# Redesigning a minibinder for a sunflower helical protein

The target is a putative tetratricopeptide-like helical domain-containing protein from *Helianthus annuus*.

Target sequence: MVDHALELFAKMTEKGVLANIITYNSLIHGLCNFGRETEATKMLIDMEEEGQGYVKDVEFVVQAIARRGLHPNVITYNALIDGYCLRGQMDEAEKILDGMVDKELVPNIMTYNSLINGYRKKKRIHKAWRLFQEIQDKGLIPDVVTYSSMLQGLFESGNPAAARELFNKMQVKGQVPNICSYRILFHGMCKNYQCSDALAHFWSLGNKESMEDVGLYNILIDGCSKCGNPSLTMDLFD

Starting binder: SREEIAEFMLFLFRFFFRIFLERLAFYADFDDDDDDEEEREIYAENGYSYSVSFFESFLEFLEKLYNILLERS

Folding the sequences together gives this model.
Amino acid sequence: MVDHALELFAKMTEKGVLANIITYNSLIHGLCNFGRETEATKMLIDMEEEGQGYVKDVEFVVQAIARRGLHPNVITYNALIDGYCLRGQMDEAEKILDGMVDKELVPNIMTYNSLINGYRKKKRIHKAWRLFQEIQDKGLIPDVVTYSSMLQGLFESGNPAAARELFNKMQVKGQVPNICSYRILFHGMCKNYQCSDALAHFWSLGNKESMEDVGLYNILIDGCSKCGNPSLTMDLFD
Amino acid sequence: SREEIAEFMLFLFRFFFRIFLERLAFYADFDDDDDDEEEREIYAENGYSYSVSFFESFLEFLEKLYNILLERS
């Protein structure tokens, strides 16, 4: 996937940018093969800091595309919105979204996922929830990432009942929870003093591969220990 | 020219690849003030999966753009 795309990109720019392509290949392969945390930070340090700030770079990218007789599409706007959301610049992200809509480009689920995650991180759960409702009003289908972000936000804001209801709803709507979904669910339940319910749910999963995840066990062990319930912790070791 | 197209495509790739790296670093950031290691692992997994999907969509855009620029040259 990412490796195939890098090979295509390298073929397109072969001799003119070989040293740069090797550098980016090494960075992307490291991120894909060894995880996401330490390698990403090292790569950002090596790329040097922005010279002009993100807003100016966005304007330059849009103008550079336009100068070549092309127009930014949904993918371009989604990337720009994501960049603002990652920086916590939600007002700027909303301006890009407005510009996208003004050009009659239709936001898709990736657009909303970036915004929801940004507002969740800014602790604005009501805004994130409103965007989640808007997805359904516009006939879009929330995906596993959408539900996971909302679940996380609801638990973080102290709304475990709403989060658990939403987790059930995602399955009814045909979205199969993945391991990240279960980690969010159980971690959130434990942080909201629902360790017993989390354990009951965990055991109800049966022989699924999610039962084999060391991360889930660690979440439940830590959560039950912090709740001061050692008998529940001992059940996990069994 | 092909070299001008290649330089433009590399510039776009670097710009959007930086956003991809920032997303990964955002979820991997180690903050001593908030020392819940399990919570970081939860966030990193969700952000990684989303970032890969997002970056794949961007690479498809770059391929289309490259083909258009080649046809115009």
């Amino acid at each position: 996937m990412v490796d195939h795309a890098l090979e295509l990109f390298a073929k397109m720019t072969e001799k003119g940018v070989l040293a740069n392509i090797i550098t980016y290949n090494s960075l992307i392969h490291g991120l894909c093969n060894f995880g996401r945390e330490t390698e990403a930070t090292k790569m950002l340090i090596d790329m040097e800091e922005e010279g002009q700030g993100y807003v100016k770079d966005v304007e330059f990218v849009v103008q550079a595309i336009a100068r070549r007789g092309l127009h930014p599409n949904v993918i371009t706007y989604n990337a720009l919105i994501d960049g603002y959301c990652l920086r916590g610049q939600m007002d700027e992200a909303e301006k890009i979204l407005d510009g996208m809509v003004d050009k009659e480009l239709v936001p898709n689920i990736m657009t909303y996922n970036s915004l929801i995650n940004g507002y969740r991180k800014k602790k604005r759960i009501h805004k994130a929830w409103r965007l989640f409702q808007e997805i359904q009003d516009k006939g879009l289908i929330p995906d596993v990432v959408t539900y996971s972000s909302m679940l996380q936000g609801l638990f973080e804001s102290g709304n475990p009942a709403a989060a658990r209801e939403l987790f059930n709803k995602m399955q009814v709507k045909g979205q199969v929870p993945n391991i990240c979904s279960y980690r969010i669910l159980f971690h959130g339940m434990c942080k909201n003093y629902q360790c017993s319910d989390a354990l009951a749910h965990f055991w109800s999963l049966g022989n699924k591969e999610s039962m084999e995840d060391v991360g889930l066990y660690n979440i439940l062990i830590d959560g039950c220990s912090k709740c001061g319930n050692p008998s529940l912790t001992m059940d996990l070791f069994d | 020219s092909r070299e001008e197209i290649a330089e433009f495509m590399l510039f776009l790739f670097r710009f959007f690849f930086r956003i991809f790296l920032e997303r990964l670093a955002f979820y991997a950031d180690f903050d001593d003030d908030d020392d819940d290691e399990e919570e970081r692992e939860i966030y990193a997994e969700n952000g990684y999966s989303y970032s890969v999907s997002f970056f794949e969509s961007f690479l498809e855009f770059l391929e289309k753009l490259y083909n258009i620029l080649l046809e115009r040259s």

Every structure and outcome here is a model's prediction, not an experimental measurement.

## 1. Y66→F

The first substitution removes the hydroxyl from Y66, in the binder's second helix. The starting design cannot be placed reliably on the target, so Y66 has no known partners.

The predicted call for Y66→F is that binding is flat. The placement stays uncertain, and the starting design is kept.

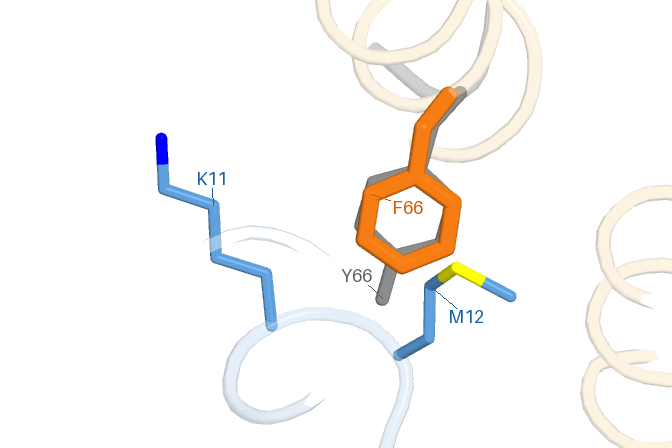
Y66→F with target K11 and M12, showing the old side chain in gray, the new one in orange and target residues in blue. Each close-up shows one of several predicted models, with close polar atoms joined by dashes; the text goes by what most predictions agree on, which may be fewer bonds.

## 2. M9→P and Y50→F

Binder M9 lies in helix 1 and Y50 in helix 2, both without established contacts.

After these substitutions, the predicted affinity is lower. There is still no dependable pose to explain why. Proline tends to disrupt helices, and phenylalanine lacks tyrosine's hydrogen-bonding group, so either could contribute. Both are dropped.

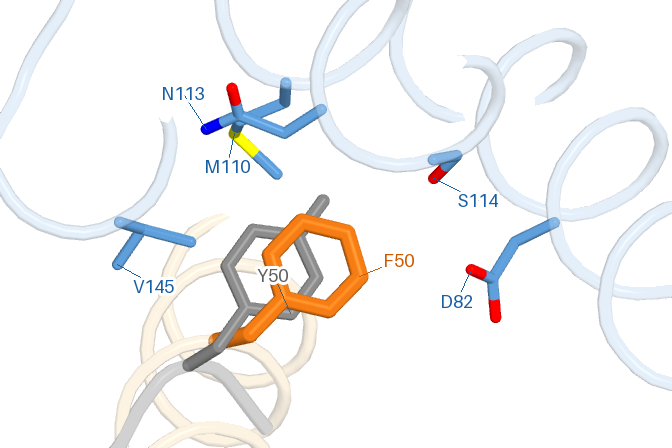
Y50→F with target D82, M110, N113, S114 and V145.

## 3. A6→V and F54→M

This trial enlarges A6 in helix 1 and gives position 54 in helix 2 a flexible side chain. Neither original residue has known partners.

With both applied, modelled binding is enhanced, and a credible pose emerges. V6 rests against target E14, while M54 lies against target D82 and M110. Methionine may settle where a rigid ring cannot, though the credit belongs to the pair. This becomes the best design so far.

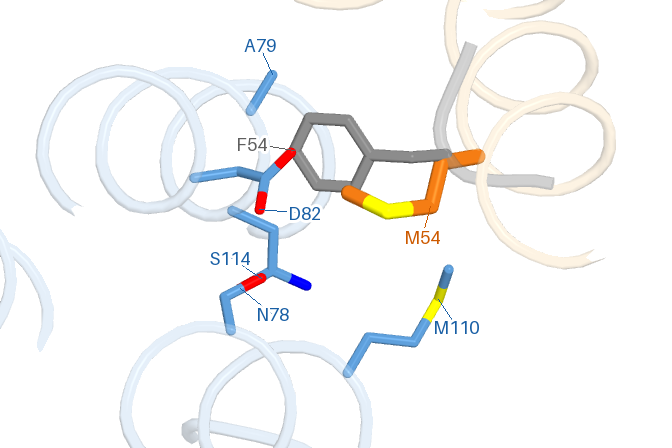
F54→M with target N78, A79, D82, M110 and S114.

## 4. L12→F and M54→L

Binder L12, in helix 1, only grazes target V61. M54 contacts target D82 and M110.

The computed effect on binding is strongly unfavorable, and the pose becomes unreliable. A ring may crowd position 12, or branched leucine may fit less well than methionine at 54. Neither substitution is kept.

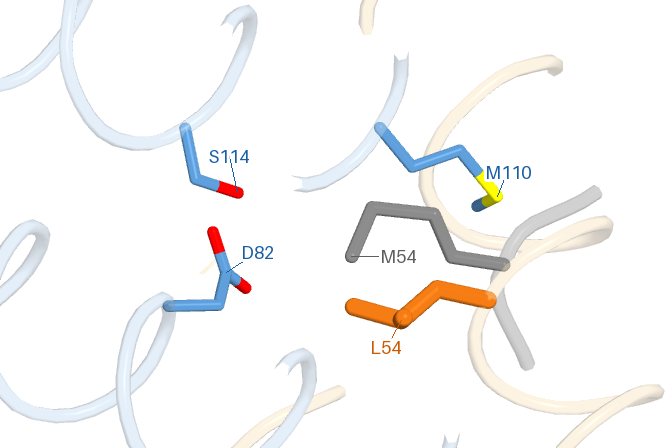
M54→L with target D82, M110 and S114.

## 5. R2→E and F61→R

Binder R2, at the start of helix 1, has no lasting partner. F61, in helix 2, lies against target N73 and I75.

Here the predicted call is flat binding. E2 also lacks a partner. R61 keeps target N73 and hydrogen-bonds to the backbone of target H71, but loses I75. A few contacts appear elsewhere, yet the gains may merely offset the lost packing. The pair is set aside.

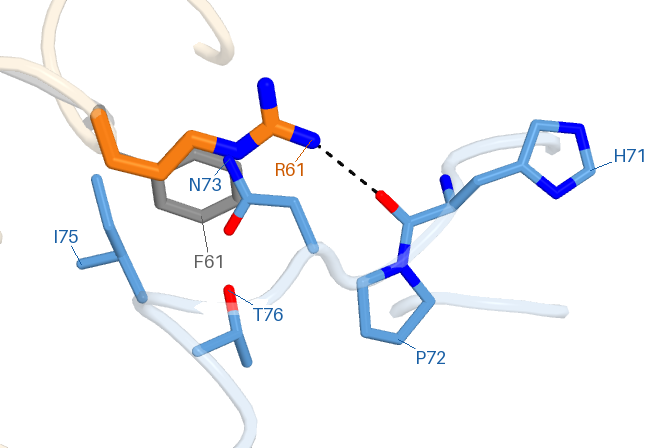
F61→R with target H71, P72, N73, I75 and T76.

## 6. F16→Y and Y50→M

Binder F16, in helix 1, sits against target V61, A79 and L80. Y50 touches target V145.

After these substitutions, the predicted affinity is much lower, and the model cannot settle on a pose. Adding a hydroxyl among nonpolar neighbors could be costly, as could losing the ring and hydroxyl at 50. This trial cannot separate the two, and the pair is discarded.

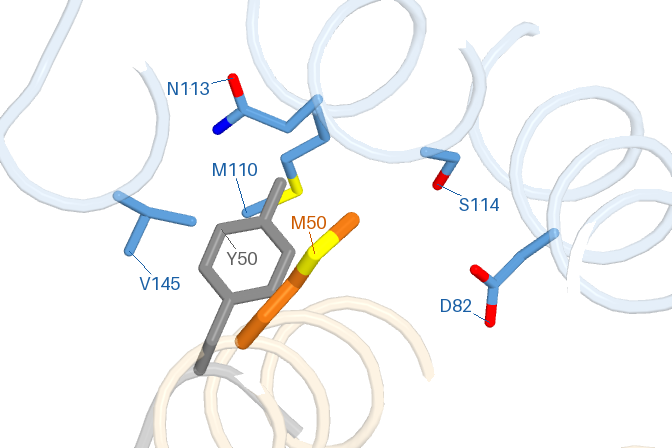
Y50→M with target D82, M110, N113, S114 and V145.

## 7. F15→I

Binder F15, in helix 1, spans target Y54, D57, V58, V61 and L80.

With F15→I applied, binding is predicted to be reduced, and the placement becomes uncertain. Isoleucine is hydrophobic too, but probably cannot cover the same broad surface. F15 stays.

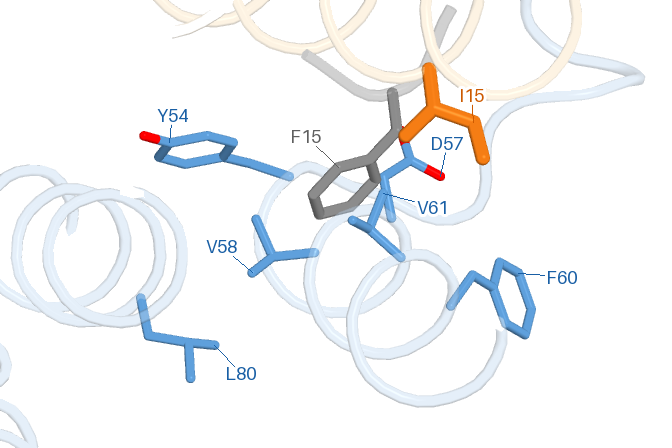
F15→I with target Y54, D57, V58, F60, V61 and L80.

## 8. E56→Q

This substitution neutralizes binder E56, a helix 2 residue with no consistent target contact.

Its computed effect on binding is essentially null. Q56 touches and hydrogen-bonds to target N25, but such a bond may do little more than replace one with water. The best design so far is unchanged.

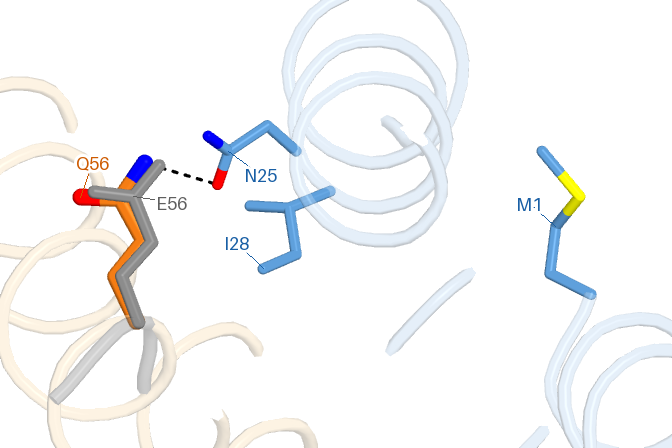
E56→Q with target M1, N25 and I28.

## 9. E56→Q and F61→H

The substitution at the unpartnered E56 returns, joined by one at binder F61, which contacts target N73 and I75.

The predicted call is that binding is up. Q56 has no stable partner this time. H61 preserves both contacts and adds hydrogen bonds to target N73 and T76. Since E56→Q alone made little difference, histidine is the likelier contributor: its ring can pack while bonding to polar neighbors, whereas arginine gave up target I75. Both substitutions carry forward.

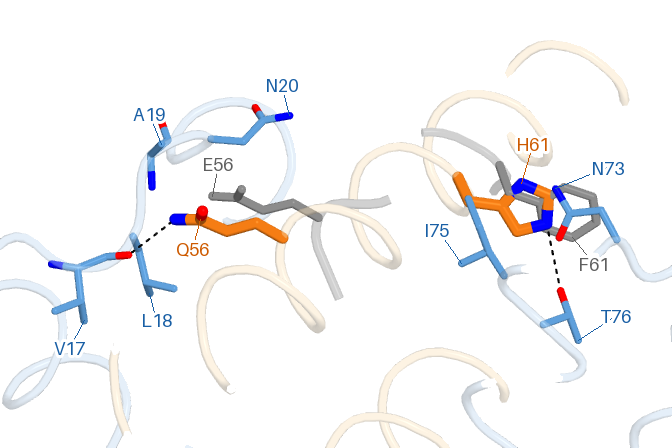
F61→H and E56→Q with target V17, L18, A19, N20, N73, I75 and T76.

## 10. R23→Y and E39→H

Binder R23, in helix 1, forms a salt bridge with target D82 and leans on target L86. E39, in helix 2, brushes target H187.

After these substitutions, the modelled affinity is far lower, and no trustworthy pose remains. Tyrosine cannot replace the salt bridge, making position 23 the more obvious suspect, though H39 may share the blame. Both are dropped.

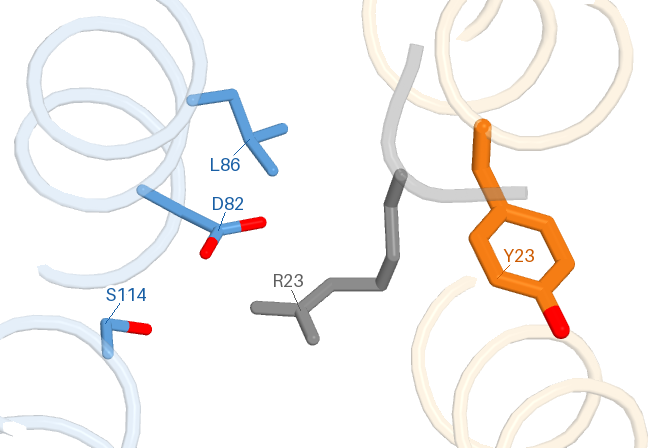
R23→Y, laid onto the earlier design's pose, with target D82, L86 and S114.

## 11. F16→D and E39→Y

Binder F16 contacts target V61, A79 and L80, while E39 just reaches target H187.

With both substitutions applied, predicted binding is sharply reduced, and the pose is again uncertain. Aspartate would put a charge against a nonpolar patch, a plausible cause. However, both variants that replace E39 fare badly, so that position may matter too. Neither substitution is retained.

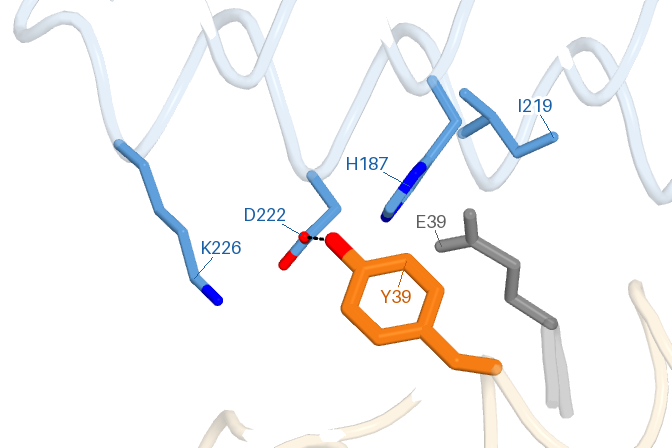
E39→Y with target H187, I219, D222 and K226.

## 12. L10→E, L12→E and F30→M

In helix 1, binder L12 rests on target I65. L10 and the loop residue F30 have no regular partners.

The computed effect on binding is unfavorable. E10 makes no lasting contact, E12 only skims target V61 and I65, and M30 grazes target R120 and Q152. Despite gains elsewhere, binder F16 loses target V61 and L80. New charge beside this hydrophobic patch may loosen it. All three are discarded.

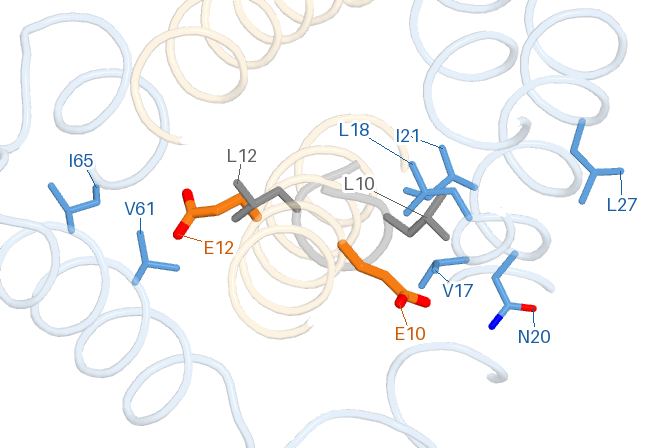
L10→E and L12→E with target V17, L18, N20, I21, L27, V61 and I65.

## 13. E22→Y

Binder E22, in helix 1, forms a salt bridge with target R87.

The predicted call for E22→Y is that binding is up. The pose shifts, and Y22 lies against target L44, M47, L86 and R87. Binder R14, F17 and A25 also gain contacts with target L6, L31 and A40, respectively. Broader packing apparently outweighs the lost salt bridge. This is now the best design so far.

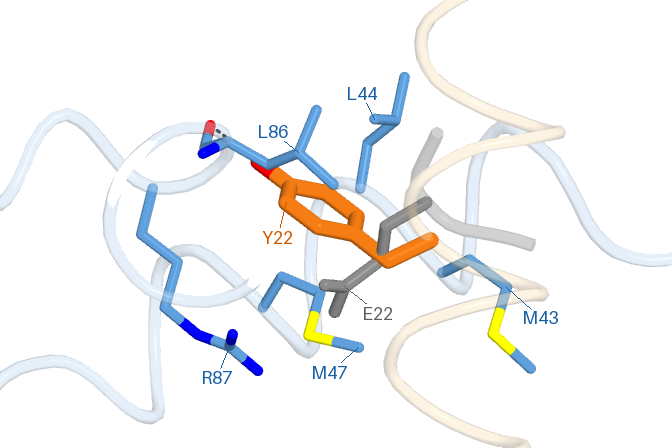
E22→Y with target M43, L44, M47, L86 and R87.

## 14. F11→L, F16→Y and Y43→E

In helix 1, binder F11 touches target F60 and V61, and F16 touches target V61, A79 and L80. In helix 2, Y43 contacts and hydrogen-bonds to target Q152.

After these substitutions, the predicted affinity is much higher. L11 keeps target F60, while Y16 keeps target V61 and hydrogen-bonds to target T76. E43 retains the bond to target Q152 and forms a salt bridge with target R120, despite the nearby negative charge of target E156. Binder R18 also pairs with target D57.

The new polar partnerships may explain the gain, but no substitution is isolated. F16→Y also appeared in trial 6, so its cost there may have come from Y50→M or the different background. All three carry forward.

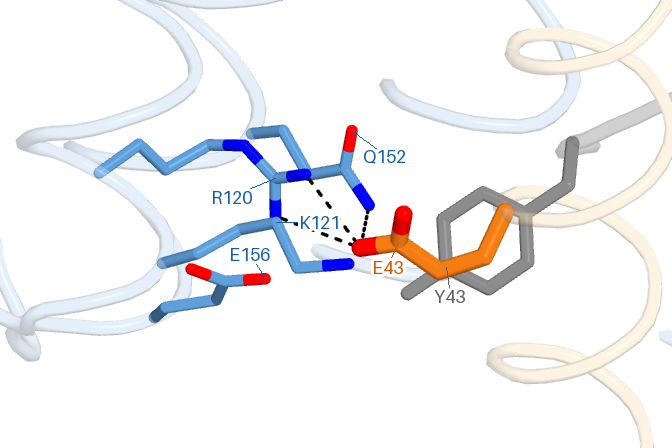
Y43→E with target R120, K121, Q152 and E156.

## 15. Y27→F and F58→Q

Binder Y27, in helix 1, rests on target L86. F58, in helix 2, covers target I75 and A79.

With both applied, modelled binding is greatly reduced. F27 keeps its contact, but Q58 makes only glancing contact with its two neighbors. Binder Y16 loses its bond to target T76, and binder L62 loses target F9. Putting a polar amide on a hydrophobic patch is the likelier cause, though it is not tested alone. Both are dropped.

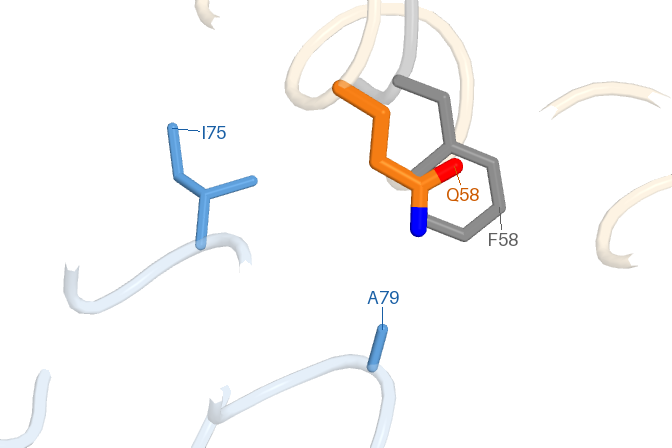
F58→Q with target I75 and A79.

## What this target wants from a binder

The overall best design comes from trial 14 and carries A6→V, F11→L, F16→Y, E22→Y, Y43→E, F54→M, E56→Q and F61→H. It has a confidently modelled interface and is predicted to bind far better than the start.

Final binder: SREEIVEFMLLLFRFYFRIFLYRLAFYADFDDDDDDEEEREIEAENGYSYSVSMFQSFLEHLEKLYNILLERS

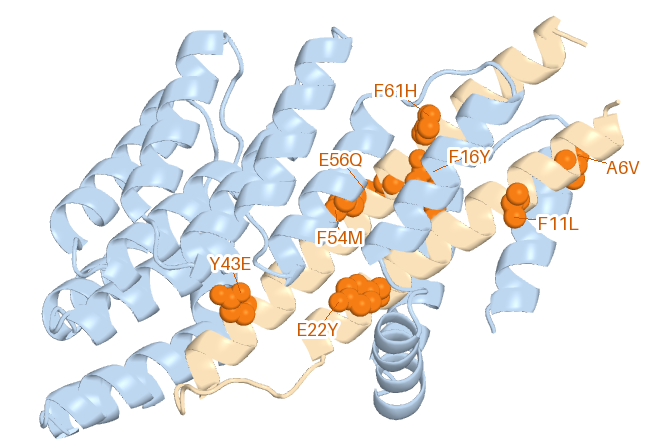
The final complex, with the target in pale blue, the binder in pale orange and side chains that differ from the start as orange spheres.

The predictions favor a broad hydrophobic face on helix 1. Binder L11, L12, F15 and Y16 cover target F60 and V61, while F17 and F20 meet target L31. Tyrosine suits binder position 22, which ends up against target Y54. On helix 2, the favored design places flexible M54 against target A79, D82 and M110, and aromatic F58 against target I75 and A79.

Around that core, the predictions favor polar groups with partners. Binder R18, R23 and E43 pair with target D57, D82 and R120, respectively. Binder Y16 hydrogen-bonds to target T76, and Y50 to target S114 and the backbone of M110. Histidine at binder position 61 offers a polar ring beside target N73 and I75.

The clearest substitution to avoid is F15→I. With less certainty, because they come from combined substitutions, the predictions also discourage proline in helix 1, acidic residues at binder positions 12 and 16, a polar residue at 58, and replacing R23, E39, Y50 or M54.